Engineer: The target is a VOC domain-containing protein from Bacteria, and the binder is a 65-residue minibinder.
Target sequence: MELTDGVWPDVLPAVEVRIARPTDNLADVVEFYCGALGLPELYRTSGDGYEVVMIGLPGDRYHLEFTSHESGSPGRAPTDENLLVFYFTTAEQMFDVVTRLGERGHKPVELDNPWWREHGALAFPDPDNWRIVLMPNPVPLAG
Starting binder sequence: MRTAEEIAEEIRDQVYDYFEEHGIEPGDSDAAYTVAFAYLREFLDEIDSPEFYAELLRELREVLR

Predicted structure:
Amino acid sequence: MELTDGVWPDVLPAVEVRIARPTDNLADVVEFYCGALGLPELYRTSGDGYEVVMIGLPGDRYHLEFTSHESGSPGRAPTDENLLVFYFTTAEQMFDVVTRLGERGHKPVELDNPWWREHGALAFPDPDNWRIVLMPNPVPLAG
Amino acid sequence: MRTAEEIAEEIRDQVYDYFEEHGIEPGDSDAAYTVAFAYLREFLDEIDSPEFYAELLRELREVLR
């Protein structure tokens, strides 16, 4: 089996991946991922008591989906370490995002694993306490 | 009673101390921001105003560049 960037292995010939989460905080979640982080809202639909929002991730073949049902859609993270990690080409580009998050009232929190802090990562809880981690690139400074 | 500028300057000073300790050349902007992110966490519990935090981030960019 030969693997290259952007291709799926022959044994798992999928073409797209979607990460779907329930939420009781749909408006706040959309504001966080689209308004603050800047991801594109791709699609929104409603019917049969559901409202569904699909949000793009880099690569066009990856999506976040948030679903809210009128009877309730609890989506709180089961731990403080449920992460979605974004790696940046430069720390300065990451700082642009950190600044936009801060301007919208989103302040980072600590993660339990010290590796993230030691490598300059900053973690931000979304409205359901799932953590978005921003990682600077190049690699953290060595002592 | 520290201002956003004073906190940003302290973070900058810690970044430069880190550079000196680890032999990193001044002017490595990505290294400066990376180290600053690590020190920023030390002030998070002191900051409970969104406006002050946003100002701190603006001051931090100014002192690192």
């Amino acid at each position: 089996m030969e693997l290259t960037d952007g291709v799926w292995p022959d044994v798992l010939p999928a073409v797209e991946v979607r990460i779907a989460r329930p939420t009781d905080n749909l408006a706040d979640v959309v504001e966080f991922y689209c308004g603050a982080l800047g991801l594109p809202e791709l699609y929104r639909t409603s019917g049969d008591g559901y409202e569904v929002v699909m949000i793009g991730l880099p690569g066009d073949r990856y999506h976040l989906e948030f679903t809210s049902h009128e009877s309730g859609s609890p989506g709180r993270a089961p731990t403080d370490e449920n992460l979605l990690v974004f790696y940046f080409t430069t720390a300065e580009q990451m700082f642009d995002v950190v600044t936009r998050l801060g301007e919208r009232g989103h302040k980072p929190v600590e993660l339990d694993n010290p590796w993230w802090r030691e490598h300059g990562a900053l973690a931000f809880p979304d409205p359901d306490n799932w953590r978005i981690v921003l990682m600077p690139n190049p690699v953290p400074l060595a002592g | 009673m520290r201002t956003a500028e004073e906190i940003a300057e302290e973070i900058r000073d810690q970044v430069y101390d880190y550079f000196e300790e680890h032999g990193i050349e001044p002017g490595d902007s990505d290294a400066a921001y990376t180290v600053a992110f690590a020190y920023l966490r030390e002030f998070l519990d002191e900051i409970d105003s969104p406006e002050f935090y946003a100002e701190l981030l603006r001051e931090l960019r100014e002192v690192l560049r």
Computation alone supplies the structures and judges whether each change makes binding stronger, weaker or no different; none of it is measured.

Engineer: The first variant carries two mutations in the binder, Leu40 to Asn and Leu60 to Glu. What do the old residues do?

Analyst: Leu40, on the binder's second helix, only grazes the target's Leu122. Leu60, on the third helix, rests against the target's Phe95. With both replaced, the variant is a much poorer predicted binder than the starting design, which stays the best design so far. The model no longer places the variant reliably on the target, so there are no new contacts to read. Possibly the trouble is swapping two greasy side chains for polar ones, one of them charged, but the pair can't show which mutation matters.

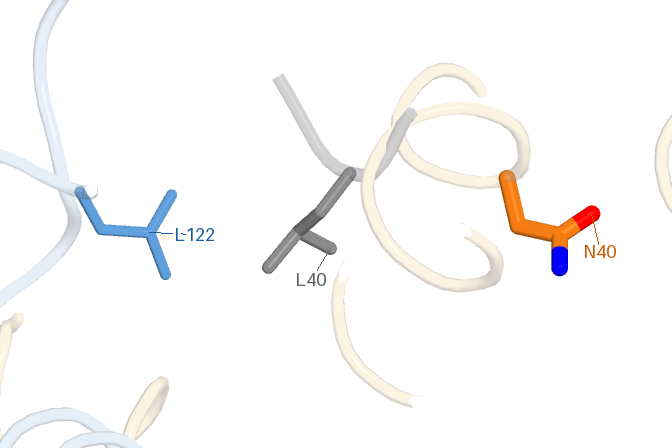
Close-up of Leu40 to Asn, laid onto the earlier design's pose, with the old side chain gray, the new one orange and the target's Leu122 blue. Throughout, dashed lines are the polar contacts of just the one model drawn; some don't hold up in repeat predictions, and the text doesn't count them.

Engineer: Next is Tyr53 to Phe, on the third helix. What does the tyrosine touch?

Analyst: It lies against the target's Gly102, Lys107 and Pro108. The mutation is predicted to strengthen binding, so Phe53 is carried forward in the new best design. Phe53 keeps those three contacts and adds the target's Val98 and Phe124. Elsewhere, the binder's Arg41 trades its salt bridge with the target's Glu110 for a hydrogen bond to the backbone of Arg117. A likely reason for the gain is that a ring without the polar hydroxyl suits greasy neighbors such as Val98 and Phe124.

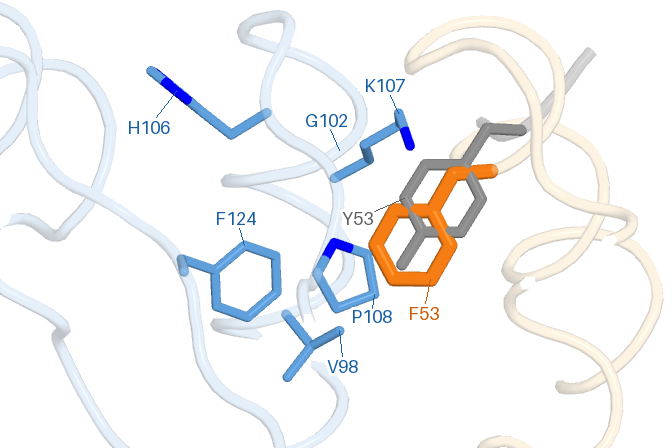
Close-up of Tyr53 to Phe, with the target's Val98, Gly102, His106, Lys107, Pro108 and Phe124.

Engineer: Now Arg41 to Asn, on the second helix. What is the arginine doing at this stage?

Analyst: It touches the target's Arg117 and hydrogen-bonds to that residue's backbone, but it also brings one positive charge close to another. By the model, the variant is more likely to bind than the best design so far, and Asn41 is carried forward alongside Phe53. Asn41 still touches Arg117, and its side chain now hydrogen-bonds to the backbone of the target's Ala121. Relief from the like-charge clash may explain the improvement.

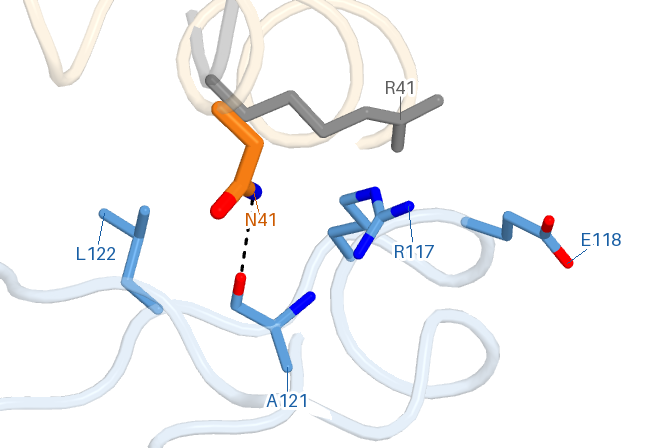
Close-up of Arg41 to Asn, with the target's Arg117, Glu118, Ala121 and Leu122.

Engineer: The next variant has two mutations on the second helix, Leu40 to Trp and Asn41 to Tyr. What is there beforehand?

Analyst: Leu40 contacts the target's Leu122, while Asn41 has the Arg117 contact and the hydrogen bond to Ala121's backbone. Together the mutations are predicted to weaken binding greatly, and the best design so far is unchanged. Yet the new side chains touch more: Trp40 reaches Pro108 and Leu122, and Tyr41 meets Glu110, Arg117 and Leu122 while keeping the hydrogen bond. In exchange, the binder's Phe37 loses Val98, Leu44 loses Pro108 and Ile47 loses its side-chain contact with Lys107. Two bulky rings side by side may push these neighbors away, though neither mutation is tested alone.

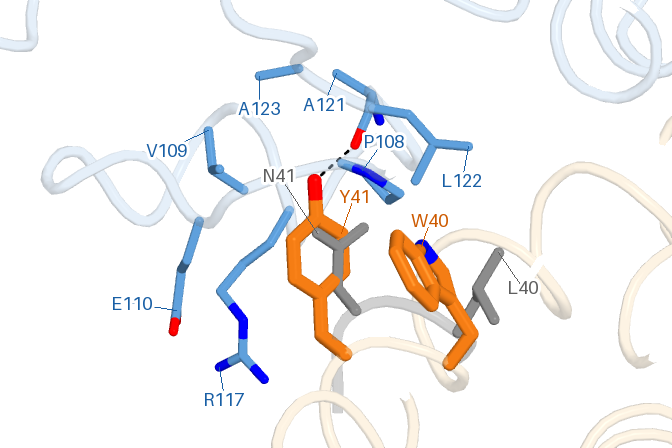
Close-up of Leu40 to Trp and Asn41 to Tyr, with the target's Pro108, Val109, Glu110, Arg117, Ala121, Leu122 and Ala123.

Engineer: What about Leu44 to Trp, further along the same helix?

Analyst: Leu44 sits against the target's Pro108 and Glu110. The tryptophan is expected to hurt, so leucine stays in the best design so far. Trp44 holds both contacts and adds Leu122, but the binder's Asn41 loses its hydrogen bond to Ala121's backbone and Ile47 loses its contact with Lys107. The larger side chain perhaps gains surface at its neighbors' expense.

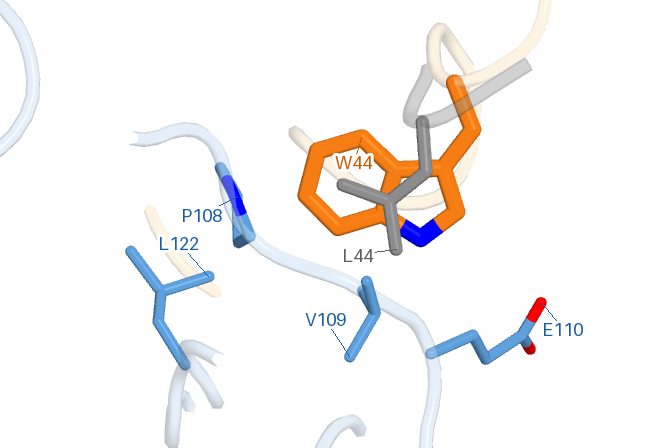
Close-up of Leu44 to Trp, with the target's Pro108, Val109, Glu110 and Leu122.

Engineer: And Ala38 to Ser, also on the second helix?

Analyst: Ala38 is only marginally in reach of the target's Arg117, Glu118 and Gly120. The variant comes out level with the best design so far, which is kept. Ser38 does add a hydrogen bond to the backbone of Arg117, and the binder's Leu44 picks up Val109. One inference is that the cost of burying a polar group cancels what the new bond offers.

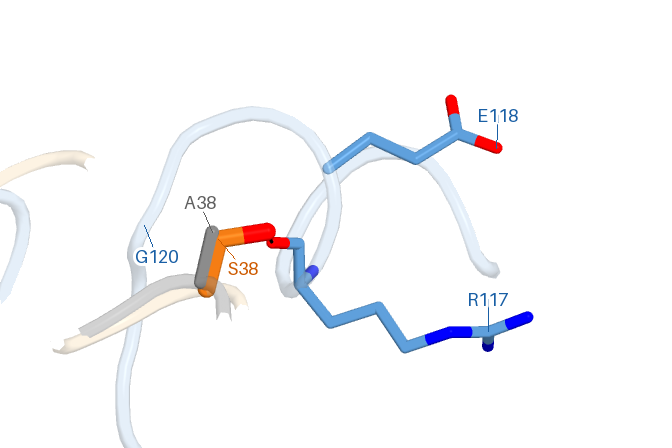
Close-up of Ala38 to Ser, with the target's Arg117, Glu118 and Gly120.

Engineer: Here are two mutations to methionine, Leu44 to Met and Phe53 to Met. Where do the originals stand?

Analyst: Leu44 touches the target's Pro108 and Glu110. Phe53 covers Val98, Gly102, Lys107, Pro108 and Phe124. The double variant is a far poorer predicted binder, and neither mutation is kept. Met44 retains its contacts and gains Val109, whereas Met53 holds only Pro108. The loss of an aromatic ring at 53 is a plausible cause, but the mutations come together, so methionine at 44 can't be cleared.

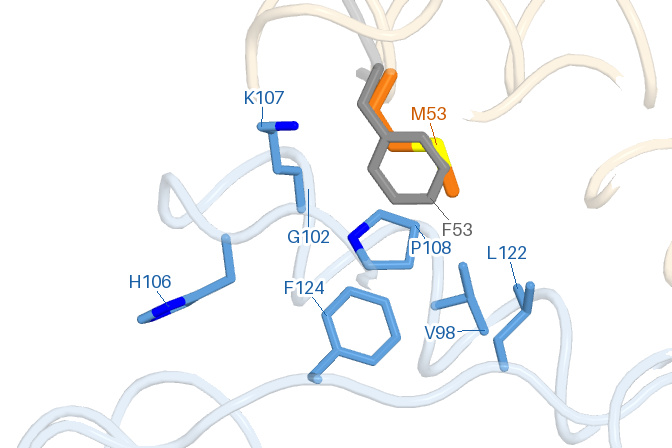
Close-up of Phe53 to Met, with the target's Val98, Gly102, His106, Lys107, Pro108, Leu122 and Phe124.

Engineer: Next, Pro50 to Ala, at the start of the third helix.

Analyst: Pro50 lies against the target's Gly105 and His106. Predicted binding is essentially unchanged, and proline stays in the best design so far. Ala50 meets the same two residues, and the binder's Leu57 adds Thr99. A small side chain seems to be enough for this contact.

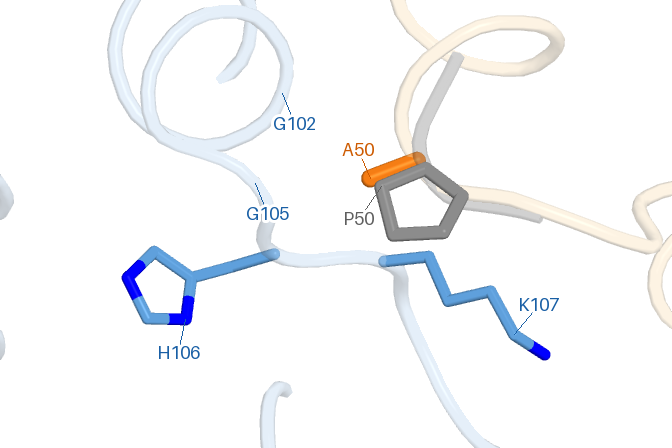
Close-up of Pro50 to Ala, with the target's Gly102, Gly105, His106 and Lys107.

Engineer: What does Ser29 to His change, near the start of the second helix?

Analyst: Ser29 makes a hydrogen bond to the target's Glu92. By the model, the variant is neither more nor less likely to bind, so serine remains. His29 only skims Glu92 and the hydrogen bond is gone, while the binder's Asp30 gains a contact with Ala91. That single polar contact appears to contribute little.

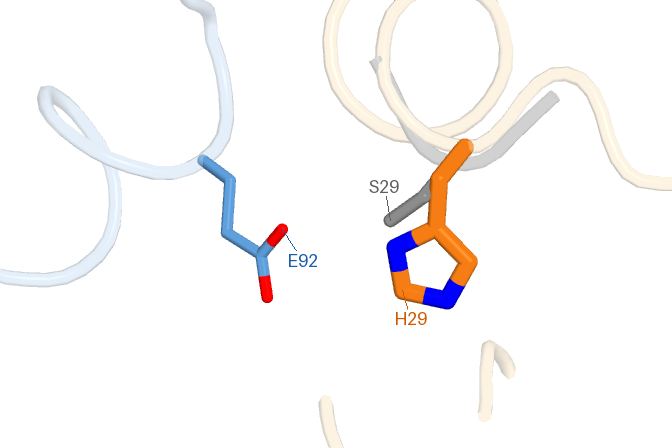
Close-up of Ser29 to His, with the target's Glu92.

Engineer: Leu57 to Ala trims a greasy side chain on the third helix. What does it touch?

Analyst: Leu57 rests against the target's Phe95 and Val98. The mutation is expected neither to help nor to hurt, and the best design so far keeps its leucine. Ala57 has just a slight approach to Phe95 and Thr99. Other binder residues shift: Thr34 gains Pro136 and Leu44 gains Val109, while Ser29 loses its hydrogen bond to Glu92. The gains may offset the losses, but the contacts don't settle it.

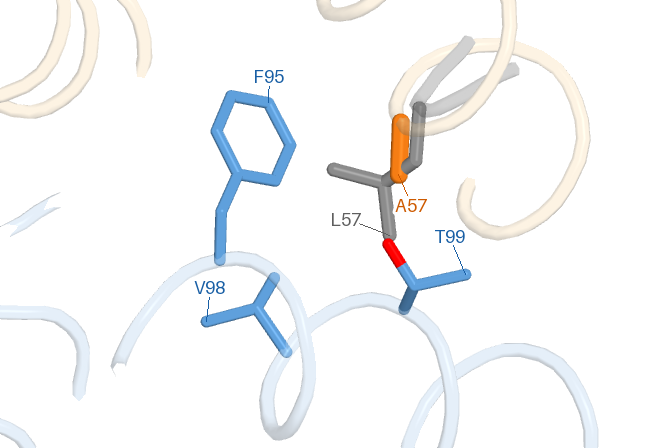
Close-up of Leu57 to Ala, with the target's Phe95, Val98 and Thr99.

Engineer: Back on the second helix, what about Leu44 to Arg, which brings in a positive charge?

Analyst: Leu44 still touches the target's Pro108 and Glu110. The arginine variant is less likely to bind, by the model, and isn't carried forward. Arg44 forms a salt bridge with Glu110 and touches Val109, but it gives up Pro108, and the binder's Leu40 loses Leu122. The new charge pairing probably doesn't repay the lost greasy contact.

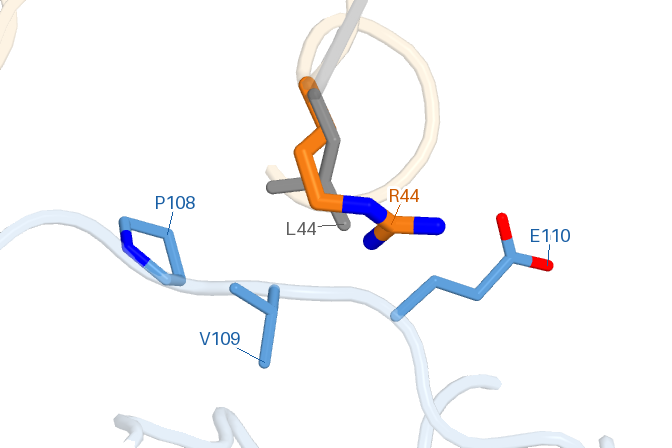
Close-up of Leu44 to Arg, with the target's Pro108, Val109 and Glu110.

Engineer: The next variant pairs Asp30 to Asn, on the second helix, with Ala54 to Val, on the third.

Analyst: Asp30 touches the target's Thr90, and its side chain hydrogen-bonds to the backbone of Ala91. Ala54 has only a faint contact with Gly102 and Glu103. The pair is predicted to strengthen binding, and both mutations join Phe53 and Asn41 in the new best design. Asn30 keeps the old contacts and adds a hydrogen bond to the target's Asn137, while Val54 sits firmly against Gly102 and Glu103. The binder's Thr34 also gains Pro136 and a hydrogen bond to Asn137. Added polar contact at one site and greasy bulk at the other could both help; their shares are unknown.

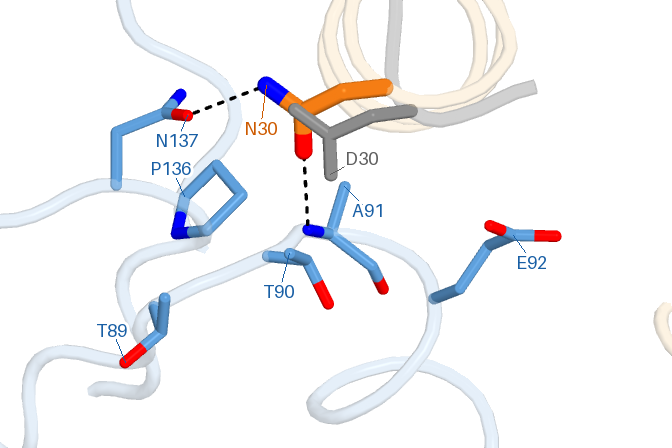
Close-up of Asp30 to Asn, with the target's Thr89, Thr90, Ala91, Glu92, Pro136 and Asn137.

Engineer: Now Leu44 to Tyr together with Phe53 to Ala. What do the old side chains hold?

Analyst: Leu44 holds the target's Pro108 and Glu110; Phe53 holds Val98, Gly102, Pro108 and Phe124. Binding is predicted to weaken greatly, and both original residues stay. Tyr44 widens its reach to Val109 and Leu122, but Ala53 has no lasting contact with the target. Emptying position 53 is the likelier culprit, though the pairing leaves tyrosine's part open.

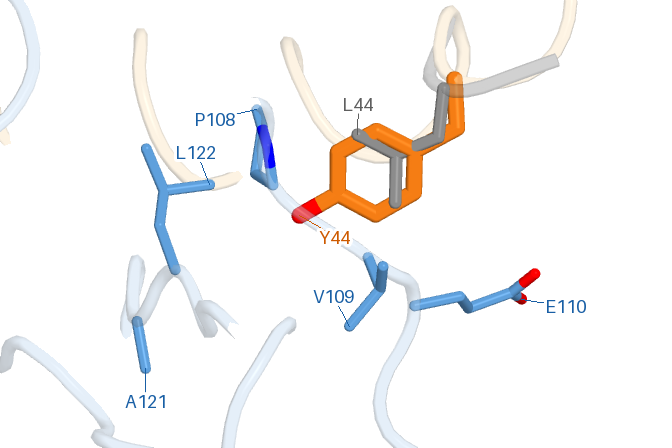
Close-up of Leu44 to Tyr, with the target's Pro108, Val109, Glu110, Ala121 and Leu122.

Engineer: Two mutations on the third helix follow: Phe53 to Gln and Leu60 to Val.

Analyst: Phe53 has the same four contacts as before, and Leu60 just brushes the target's Phe95. This variant is a much poorer predicted binder than the best design so far, which stands. Gln53 hydrogen-bonds to the backbone of Val98 but otherwise touches only Pro108, while Val60 makes a steadier contact with Phe95. A polar side chain probably can't replace the ring's greasy surface at 53, though the double change doesn't prove it.

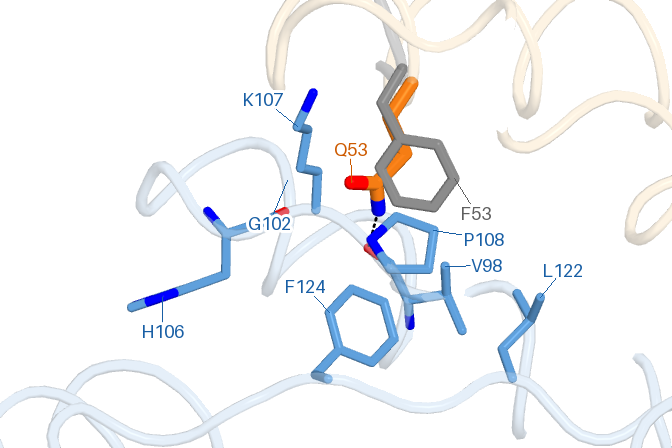
Close-up of Phe53 to Gln, with the target's Val98, Gly102, His106, Lys107, Pro108, Leu122 and Phe124.

Engineer: And Phe53 to Trp, one aromatic for another?

Analyst: The starting point is again Phe53 against Val98, Gly102, Pro108 and Phe124 of the target. The two are predicted to bind about equally well, so phenylalanine is retained. Trp53 keeps Val98, Pro108 and Phe124, adds Leu122 and hydrogen-bonds to Val98's backbone, but it drops Gly102, and the binder's Leu40 loses Leu122. It seems that a broad aromatic surface can be supplied by either ring.

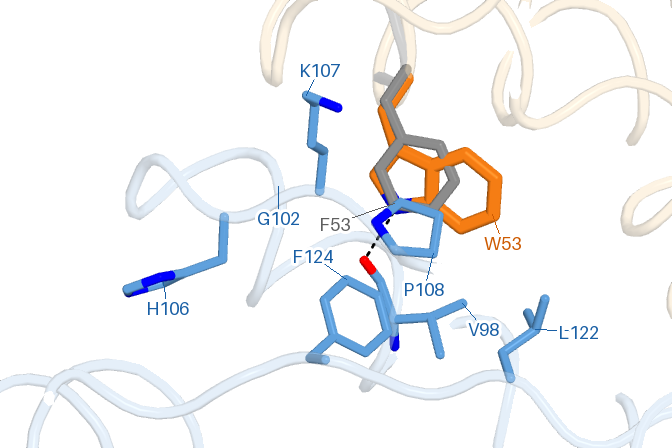
Close-up of Phe53 to Trp, with the target's Val98, Gly102, His106, Lys107, Pro108, Leu122 and Phe124.

Engineer: What does Thr34 to Ile do on the second helix?

Analyst: Thr34 touches the target's Pro136 and hydrogen-bonds to Asn137. Its replacement leaves predicted binding level, and threonine stays. Ile34 keeps Pro136 but can't make the side-chain hydrogen bond, and the binder's Asn30 loses its own bond to Asn137 as well. The polar contacts with Asn137 therefore look dispensable here.

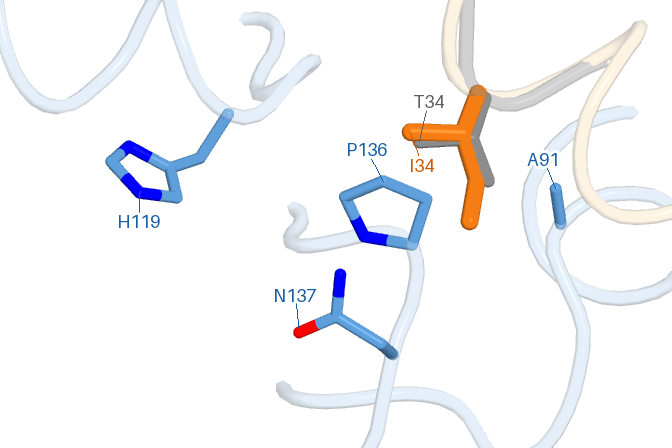
Close-up of Thr34 to Ile, with the target's Ala91, His119, Pro136 and Asn137.

Engineer: Leu60 to Gly removes a whole side chain near the end of the third helix. What is at stake?

Analyst: Only a light brush with the target's Phe95. The model sees no real difference in binding, and leucine remains in the best design so far. Gly60 has no steady contact with the target. So little is touched beforehand that there is probably little to lose.

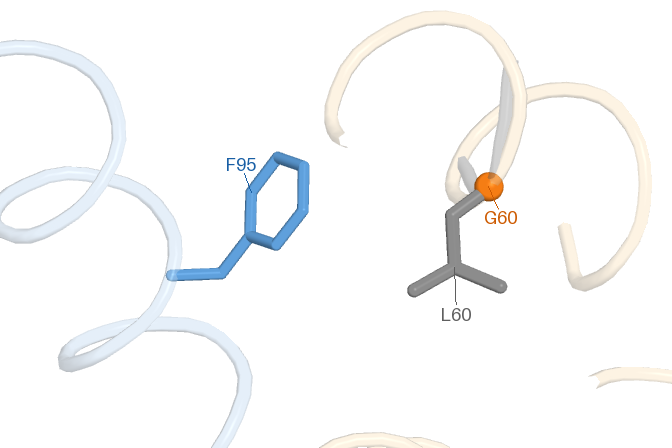
Close-up of Leu60 to Gly, with the target's Phe95.

Engineer: Ile47 to Val is a small trim in the loop between the two helices. What does the isoleucine do?

Analyst: Its backbone hydrogen-bonds to the target's Lys107, and its side chain touches the same residue. The variant matches the best design so far in predicted binding and isn't adopted. Val47 keeps the backbone hydrogen bond but loses the side-chain contact, while the binder's Phe37 gains Val98. The backbone bond doesn't depend on which greasy side chain is present, which may be why little changes.

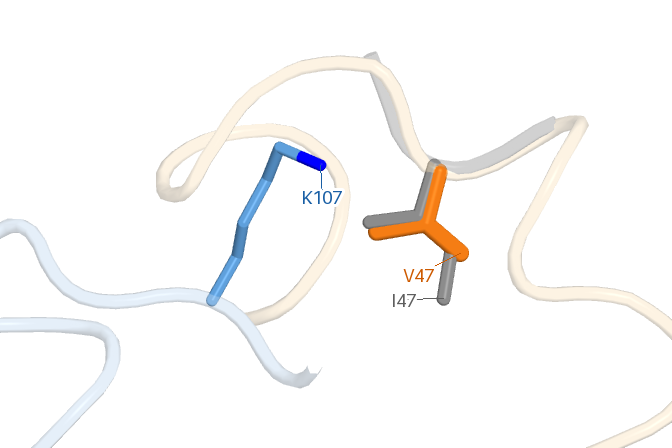
Close-up of Ile47 to Val, with the target's Lys107.

Engineer: And Asp48 to Trp, in the same loop?

Analyst: Asp48 comes only marginally near the target's Lys107. Despite the change in size and charge, the variant is expected to bind about as well as the best design so far, which keeps its aspartate. Trp48 has the same marginal approach to Lys107. The side chain probably lies too far out to matter much.

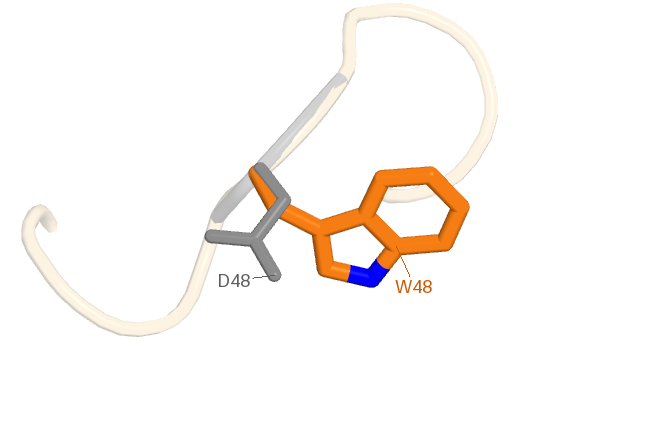
Close-up of Asp48 to Trp, with no target residue close enough to be drawn.

Engineer: Which design stands as the overall best?

Analyst: The one carrying Tyr53 to Phe, Arg41 to Asn, Asp30 to Asn and Ala54 to Val. It is a far better predicted binder than the starting design, and the model places it confidently on the target.
Final binder sequence: MRTAEEIAEEIRDQVYDYFEEHGIEPGDSNAAYTVAFAYLNEFLDEIDSPEFFVELLRELREVLR

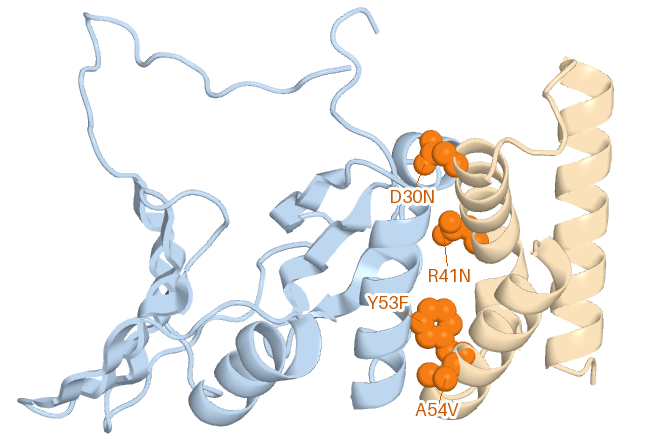
The whole final complex, with the target pale blue, the binder pale orange and the side chains that differ from the start shown as orange spheres.

Engineer: What does this target want from a binder?

Analyst: The predictions favor a large aromatic at binder position 53, set among the target's Val98, Pro108 and Phe124. Phenylalanine improves on tyrosine and tryptophan equals it, while every variant with methionine, alanine or glutamine there falls far behind, always with a second mutation present.

At 44, leucine suits the patch around Pro108 and Glu110. Tryptophan and arginine are each predicted to be worse on their own; methionine and tyrosine are tried only alongside changes at 53, so their own effects stay open.

At 41, beside the target's Arg117, a small, neutral, polar asparagine is favored over a positive charge. Bulky aromatics at 40 and 41 together are best avoided. Asparagine at 30 and valine at 54 are favored as a pair, with the credit unsplit.

Positions 29, 34, 38, 47, 48, 50, 57 and 60 tolerate the single changes tried, so they leave room for other needs. Tyr33 and Phe37 touch several target residues, but neither is ever mutated, so their importance is only an inference. More contacts, or an extra hydrogen bond, don't by themselves predict a better binder here.